Target, a dinitrogenase iron-molybdenum cofactor biosynthesis domain-containing protein from Hyphomicrobiales: MTGRIDVARVAIGTHSGVRVSEHFGQATRFEIWEVRSEGSRLVETRVNRPACGSGDDRADEIMDASVAAVADCRAVVVARIGECALTRLGKLGILAFETDDTVDDTVRQLAGYAGLFERENT

Starting design, a 68-residue minibinder: QEEEEKKRVYSVLKHILEKGGPPILRRLMFSKKELEYLKEFYEENKELFEKNPEAEKVYQEYLERANQ

Predicted structure:
């Protein structure tokens, strides 16, 4: 028995699947990765754009959808993120990173710091 | 819940003081509320940061990025 939970989900905002991209409040696509020191893997892709919101869509509605899309994750990685999103994610206990690196490099670096994602199950 | 948020923010600076600030940790972004917790920890532990210029630099980078 180890007494630790070493599974961490990290949401990565990426349109291409190759590079981290997206402004969090405008993100349309998140890849959900399980991050582990022995090998991380992509487990899900979440699409985050209401089809019925065109024309009069508001940033607040897209922001709410983005927060909901990553609410079960320990961390979010995007190219840009603003104060409103940071406040919401912080209340949920979710770490936020800004980077323009590739998705693979980002995941590899995060796997090296599993201690940031260590916690018991809720 | 505020104690949990504060504890999480404190653990970031503790990690940097103990193990350093690798590139990915410098990409962390903090809300204004979280920055208040960072500043509180920094002021309470100034002597540790005086002895650790690398940690001081990472802390200042967090503050500078937040003012963007």
């Amino acid at each position: 028995m180890t007494g630790r939970i070493d599974v961490a989900r990290v949401a990565i905002g990426t349109h291409s699947g190759v590079r981290v991209s997206e402004h969090f409040g405008q993100a349309t696509r998140f890849e959900i990765w399980e991050v582990r020191s022995e090998g991380s893997r992509l487990v899900e892709t979440r699409v985050n754009r209401p089809a019925c919101g065109s024309g009069d869509d508001r940033a607040d509605e897209i922001m709410d959808a983005s927060v909901a899309a990553v609410a079960d994750c320990r961390a979010v990685v995007v190219a840009r993120i603003g104060e409103c999103a940071l406040t919401r994610l912080g209340k949920l206990g979710i770490l936020a990173f800004e980077t323009d690196d590739t998705v693979d490099d980002t995941v590899r670096q995060l796997a090296g710091y599993a201690g940031l994602f260590e916690r018991e199950n809720t | 819940q505020e104690e949990e948020e504060k504890k999480r923010v404190y653990s970031v600076l503790k990690h940097i003081l103990e193990k350093g600030g690798p590139p990915i940790l410098r990409r962390l972004m903090f809300s204004k509320k979280e920055l208040e917790y960072l500043k509180e920890f920094y002021e309470e532990n100034k002597e540790l940061f005086e002895k650790n210029p690398e940690a001081e630099k990472v802390y200042q980078e967090y503050l500078e990025r937040a003012n963007q």

The site centers on a target strand, L95 to T99, flanked by helices bearing L86, G90 and K91 on one side and Q109 and L110 on the other. The binder pairs its backbone with the strand through R27 and M29, rests its first helix near K91, and sets I24 against F97, Q109, L110 and Y113. Throughout, residues numbered above 68 are the target's and the rest are the binder's. All structures and binding effects here are computed, not measured.

## Mutant 1

I16F/M29L/S31T is predicted to bind about as well as the start, which remains the current lead. L29 keeps the backbone hydrogen bond to A96 but loses methionine's reach to I81. T31 meets L86 as serine did, and position 16 stays off the target. The binder shifts, gaining a K32 salt bridge to E83 while E5 releases G90 and K91, so gains and losses may cancel.

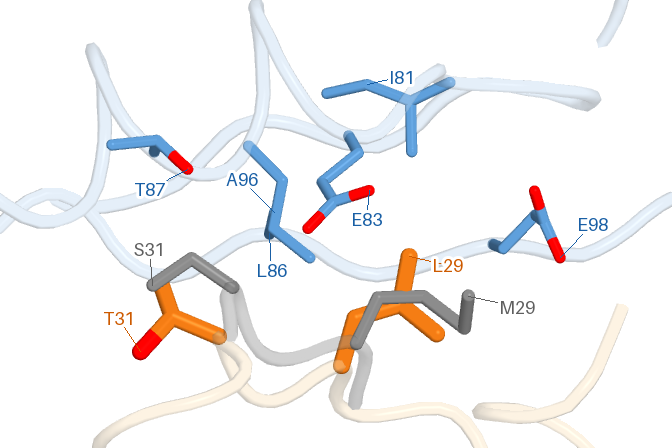
M29L/S31T near target I81, L86 and A96, with old side chains gray, new ones orange and target residues blue. Here and below, any dashes link polar atoms that lie close in one sampled model; the discussion ignores those that don't recur across predictions.

## Mutant 2

Q1S/E5M/M29V is a better predicted binder and becomes the current lead. S1 makes a backbone hydrogen bond to K91, where glutamine had no stable contact. M5 trades glutamate's hydrogen bond for packing against K91 and keeps G90. V29 gives up I81 but nestles against A96. R8 also gains hydrogen bonds, and V12 meets L95. A better-seated first helix may explain the gain, though no change is isolated.

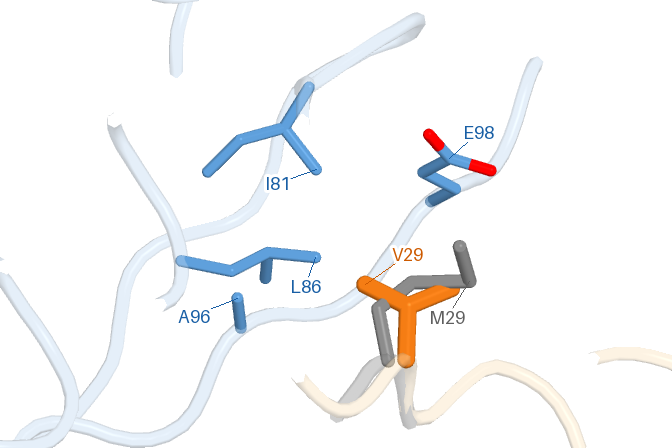
M29V among target I81, L86, A96 and E98.

## Mutant 3

H15Y/V29Y/E34F is computed to be strongly unfavorable, and no reliable bound arrangement emerges. In the current lead, H15 lies against Y113 and L116, E34 is peripheral, and V29 sits among L86, A96 and E98. Tyrosine may be too bulky at 29 to preserve the strand pairing.

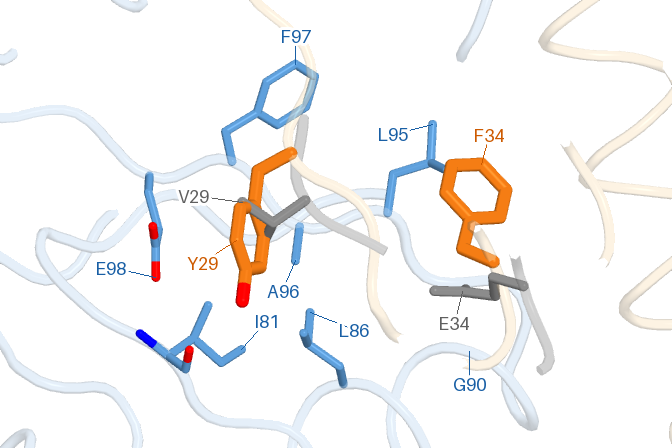
V29Y/E34F laid onto the earlier pose, near target L86, G90 and A96.

## Mutant 4

S1E/I24Y is predicted to diminish binding. E1 retains the backbone bond to K91. Y24 keeps isoleucine's partners and adds a hydrogen bond to T106, but R27 loses its packing against F97 and E98. The larger ring may win its contact at that neighbor's expense.

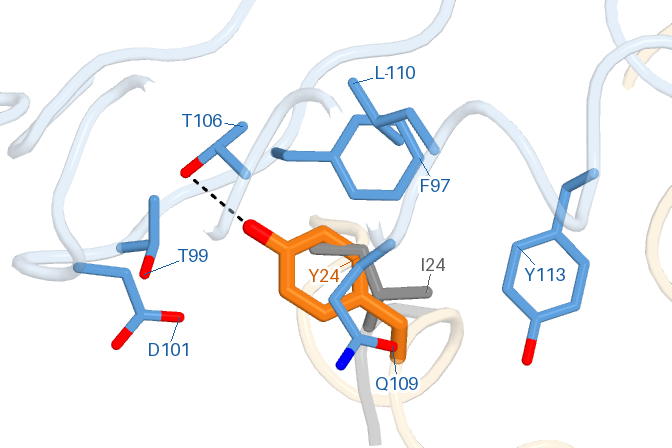
I24Y beside target F97, T106, Q109 and L110.

## Mutant 5

S1N/M5L gives a poorer predicted binder. N1 loses the backbone bond to K91, and L5 touches only G90, where methionine also covered K91. With R8 and V12 shedding contacts too, a looser first helix is the likely cost.

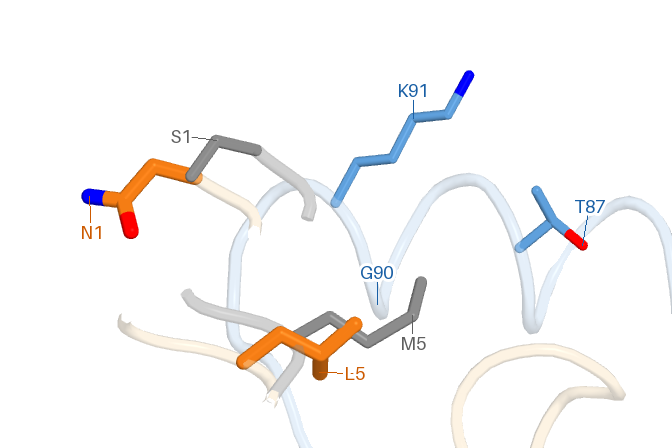
S1N/M5L near target G90 and K91.

## Mutant 6

E4L/S11M/H15N is predicted to boost binding, and all three changes are carried forward. E4 and S11 only grazed the target, whereas L4 lies against L92 and G93, and M11 against E118 and E120. N15 keeps Y113, leaves L116 and hydrogen-bonds to E118. The first helix probably benefits from burying more surface, since even glutamates offer nonpolar stems for a methionine to cover.

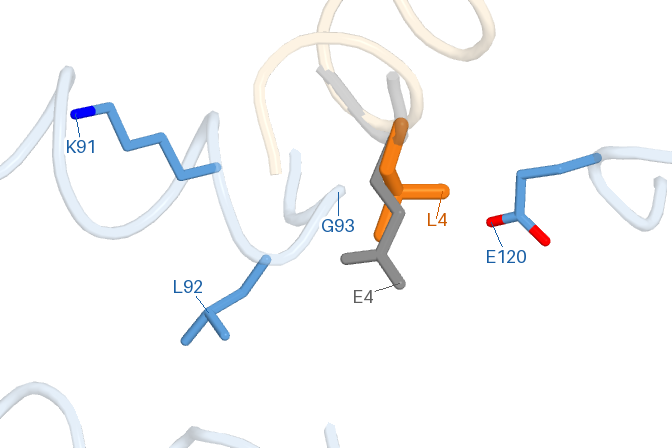
E4L beside target L92 and G93.

## Mutant 7

V12W/S31H is predicted to bind far worse. W12 loses valine's contact with L95, while H31 leaves L86 and hydrogen-bonds to T87. The binder shifts, pulling S1 and L4 away from K91, L92 and G93. Either larger side chain could be levering the first helix out of place.

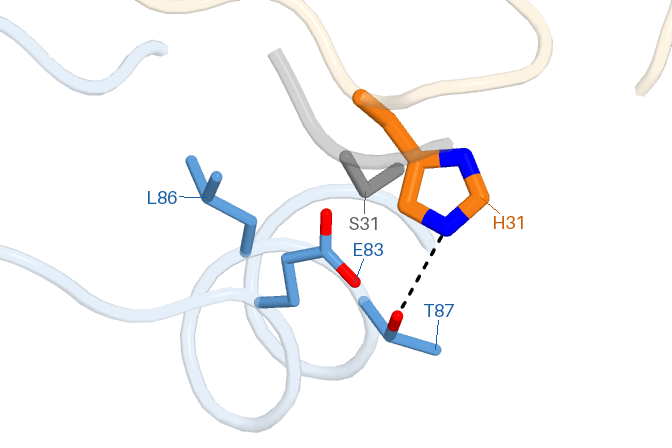
S31H near target E83, L86 and T87.

## Mutant 8

R8Y/V12F/P22S is predicted to be harmless, and the current lead stays. Y8 gives up arginine's salt bridge to E120 but hydrogen-bonds to that residue's backbone, and it rests against R74, where arginine faced a like charge. These effects may balance. F12 loses L95, and S22 meets Y113 as proline did.

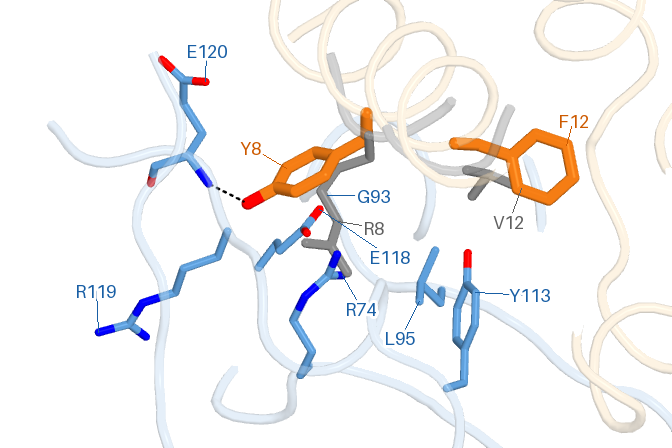
R8Y/V12F among target R74, L95, Y113 and E120.

## Mutant 9

V12K/R27E/E34M is a much poorer predicted binder, with no dependable placement on the target. Lysine puts a charge where valine touched L95, and glutamate replaces an arginine lying against acidic E98. Either mismatch seems a likelier cause than replacing the peripheral E34.

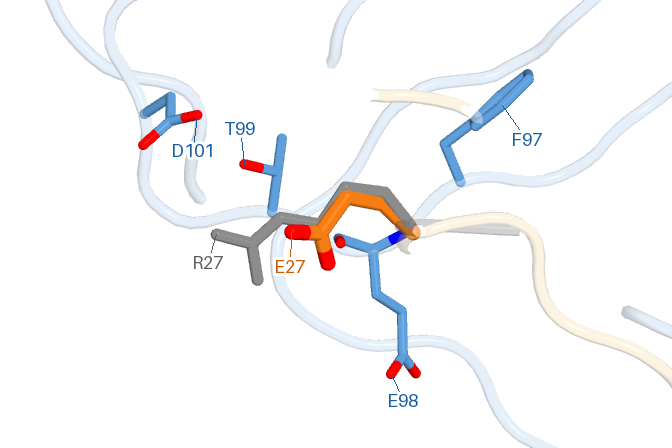
R27E near target F97, E98 and D101.

## Mutant 10

S1F/R8P/M11Y is computed to be unfavorable. F1 touches K91 without serine's backbone bond, and Y11 keeps E118 but loses E120. P8 forfeits arginine's hydrogen bond to G93 and salt bridge to E120. Lacking an amide hydrogen, proline may also disturb the first helix.

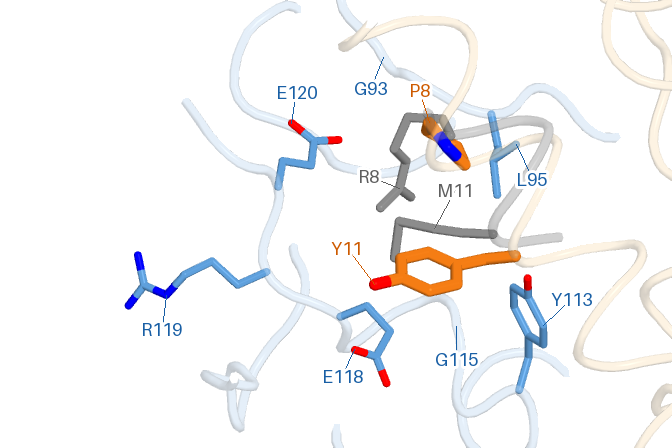
R8P/M11Y beside target G93, L95, E118 and E120.

## Mutant 11

With S1Y/R8T/P22S, the design is predicted to bind worse. Y1 loses the backbone bond to K91, and the short T8 scarcely reaches G93 or E120. P22S keeps Y113 and was tolerated in mutant 8, so suspicion falls on positions 1 and 8.

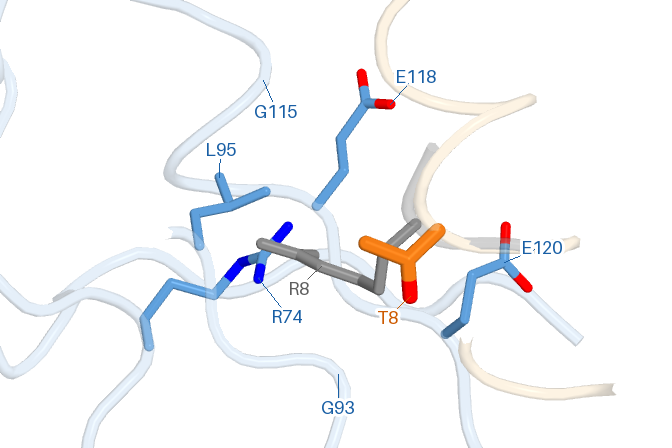
R8T near target G93, L95 and E120.

## Mutant 12

E2D/V29N is predicted to be very harmful, leaving no trustworthy model of the complex. E2 only brushed K91, which makes position 29 the likelier cause. Asparagine would put a polar amide against L86 and A96, where it would have to shed water with little in return.

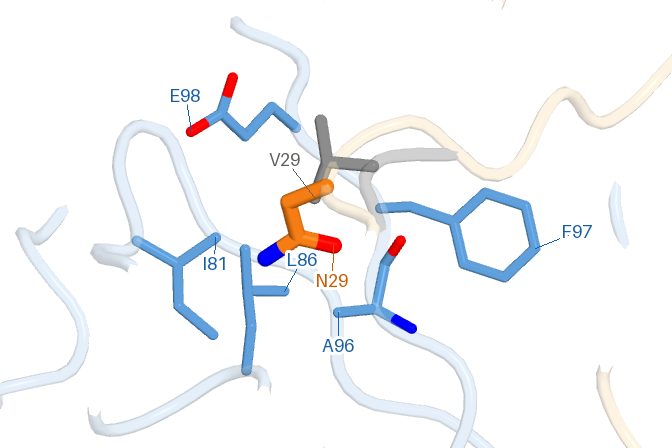
V29N laid onto the earlier pose, among target L86, A96 and E98.

## Mutant 13

I24L/R27K/E34S is predicted to diminish binding. L24 keeps isoleucine's partners, K27 keeps the backbone bond to E98 but no longer packs against it, and S34 is off the target. Contacts along the first helix reshuffle. None of these small differences clearly explains the result.

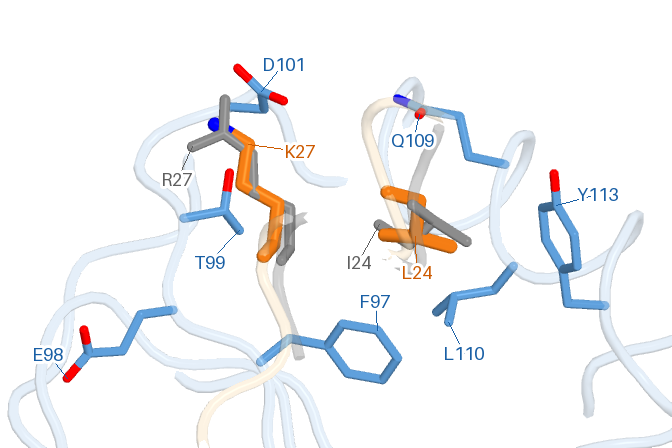
I24L/R27K near target F97, E98, Q109 and L110.

## Mutant 14

L4I/P22L/F30I makes a poorer predicted binder. I4 only skims L92 and G93, where leucine sat snugly, while position 22 still meets Y113 and 30 stays marginal. Isoleucine's branch near the backbone may fit poorly at 4, although the other changes could affect the binder's own fold.

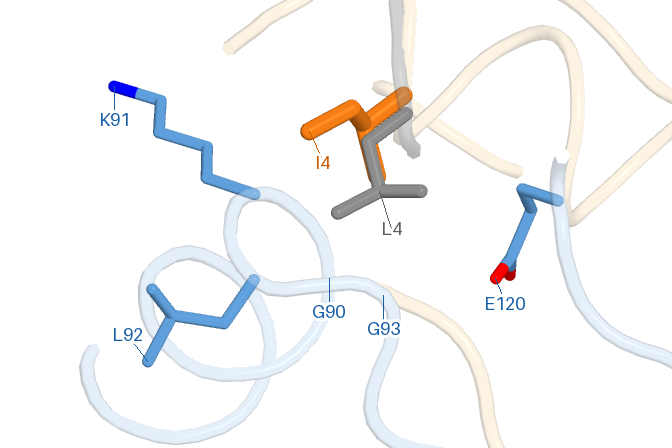
L4I beside target L92, G93 and E120.

## Mutant 15

I16L/L25I is computed to be favorable and becomes the current lead. Position 16 still makes no lasting target contact, and I25 meets Y113 as leucine did. The gains lie elsewhere: K7 reaches N121, M11 meets G115, and K19 forms a salt bridge with E118, although V12 leaves L95. Repacking within the binder may present the first helix better to the target's C-terminal stretch.

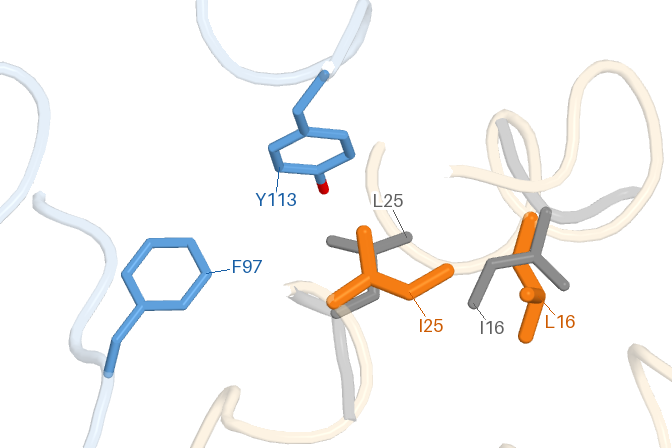
I16L/L25I with target F97 and Y113.

## Mutant 16

N15H/R27K/E34Q leaves predicted binding about the same and is not kept. H15 preserves the hydrogen bond to E118 and adds contact with A114 and G115, perhaps offsetting the loss of K19's salt bridge. Q34 stays peripheral. K27 retains the backbone bond to E98, which suggests that lysine can serve here and was not the main problem in mutant 13.

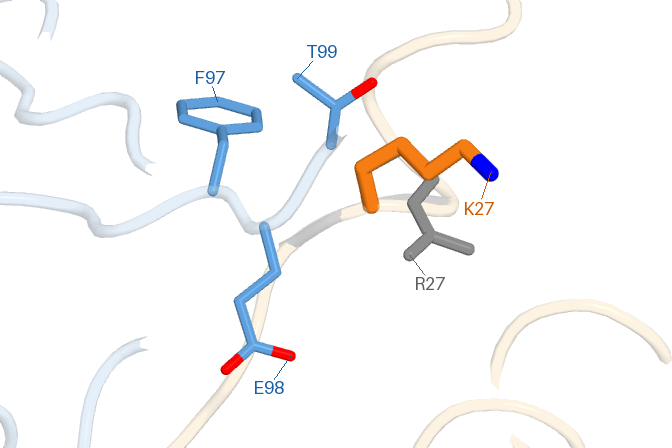
R27K beside target F97, E98 and T99.

## Mutant 17

K19L/P23H/F30I is predicted to diminish binding sharply. L19 cannot form the salt bridge to E118, H23 largely loses proline's contact with Q109, and I30 stays marginal. L4 and K7 lose contacts too. Mutant 16 gave up the same salt bridge without a net penalty, so that loss alone is unlikely to explain this one.

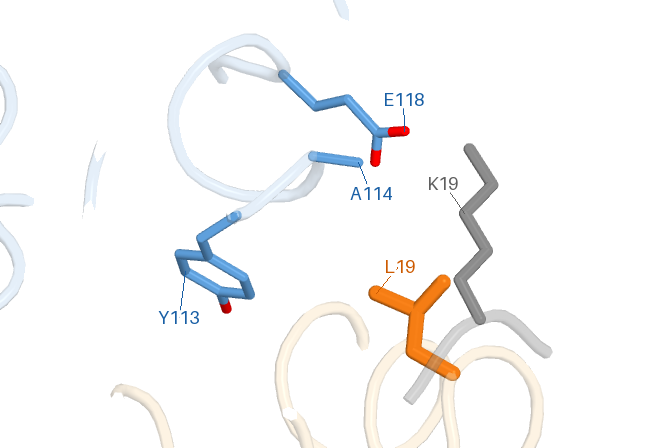
K19L near target Y113, A114 and E118.

## Mutant 18

P23N/I24M/K32N is predicted to be harmful. N23 hardly reaches Q109, M24 loses both T106 and the backbone hydrogen bond to Q109, and neighboring P22 comes away from Q109 and G112. N32 holds E83 as lysine did, so the cost probably arises at the start of the second helix.

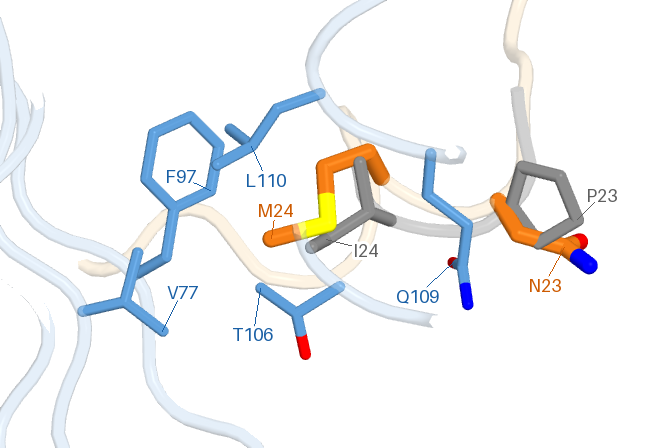
P23N/I24M near target F97, T106, Q109 and L110.

## Mutant 19

S1N/V29M/E34S is computed to be neutral, and the current lead stands. M29 reaches I81 again while keeping the backbone bond to A96, and S34 gives up only glancing contacts. This time N1 retains the bond to K91, hinting that M5L contributed to the loss in mutant 5.

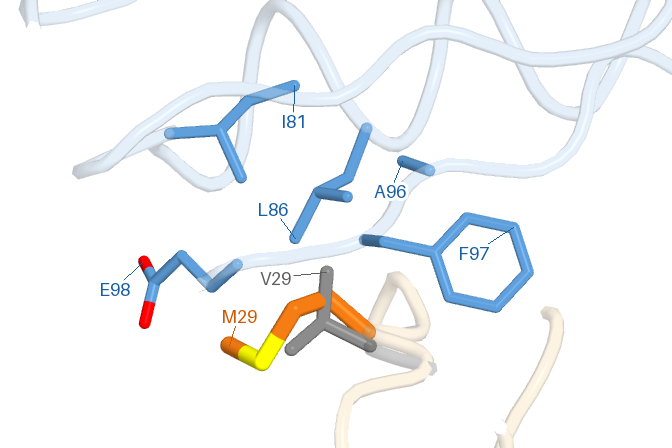
V29M among target I81, L86, A96 and E98.

## The final design

The best design is mutant 15, a far better predicted binder than the start, carrying Q1S/E4L/E5M/S11M/H15N/I16L/L25I/M29V.

Its sequence is: SEELMKKRVYMVLKNLLEKGGPPIIRRLVFSKKELEYLKEFYEENKELFEKNPEAEKVYQEYLERANQ

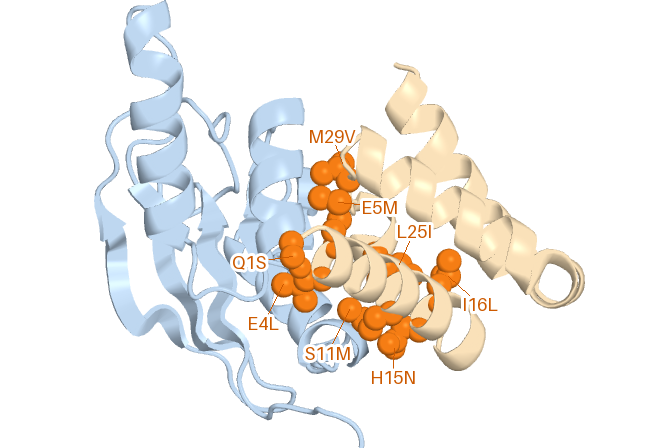
The final complex, with the target pale blue, the binder pale orange and side chains that differ from the start as orange spheres.

## What this target wants

The predictions favor a binder that pairs its backbone with target E98 and A96 through positions 27 and 29. Position 29 suits a nonpolar, nonaromatic side chain such as valine, methionine or leucine, and 27 suits arginine or lysine. Beside them, P23 and I24 fit the patch formed by F97, Q109 and L110, and every mutant replacing either fared worse.

Along the first helix, the predictions favor a backbone bond from position 1 to K91, leucine at 4 and methionine at 5 over G90 to G93, and a side chain at 8 long enough to reach E120, such as arginine or tyrosine. Methionine at 11 and a hydrogen-bond donor at 15 engage the stretch around E118. Conservative swaps like I16L/L25I can help without making new contacts themselves.

The changes to avoid are tyrosine or asparagine at 29, glutamate at 27, tryptophan or lysine at 12, and proline or threonine at 8. Each came with other changes, so these preferences are inferences from the pattern of predicted outcomes.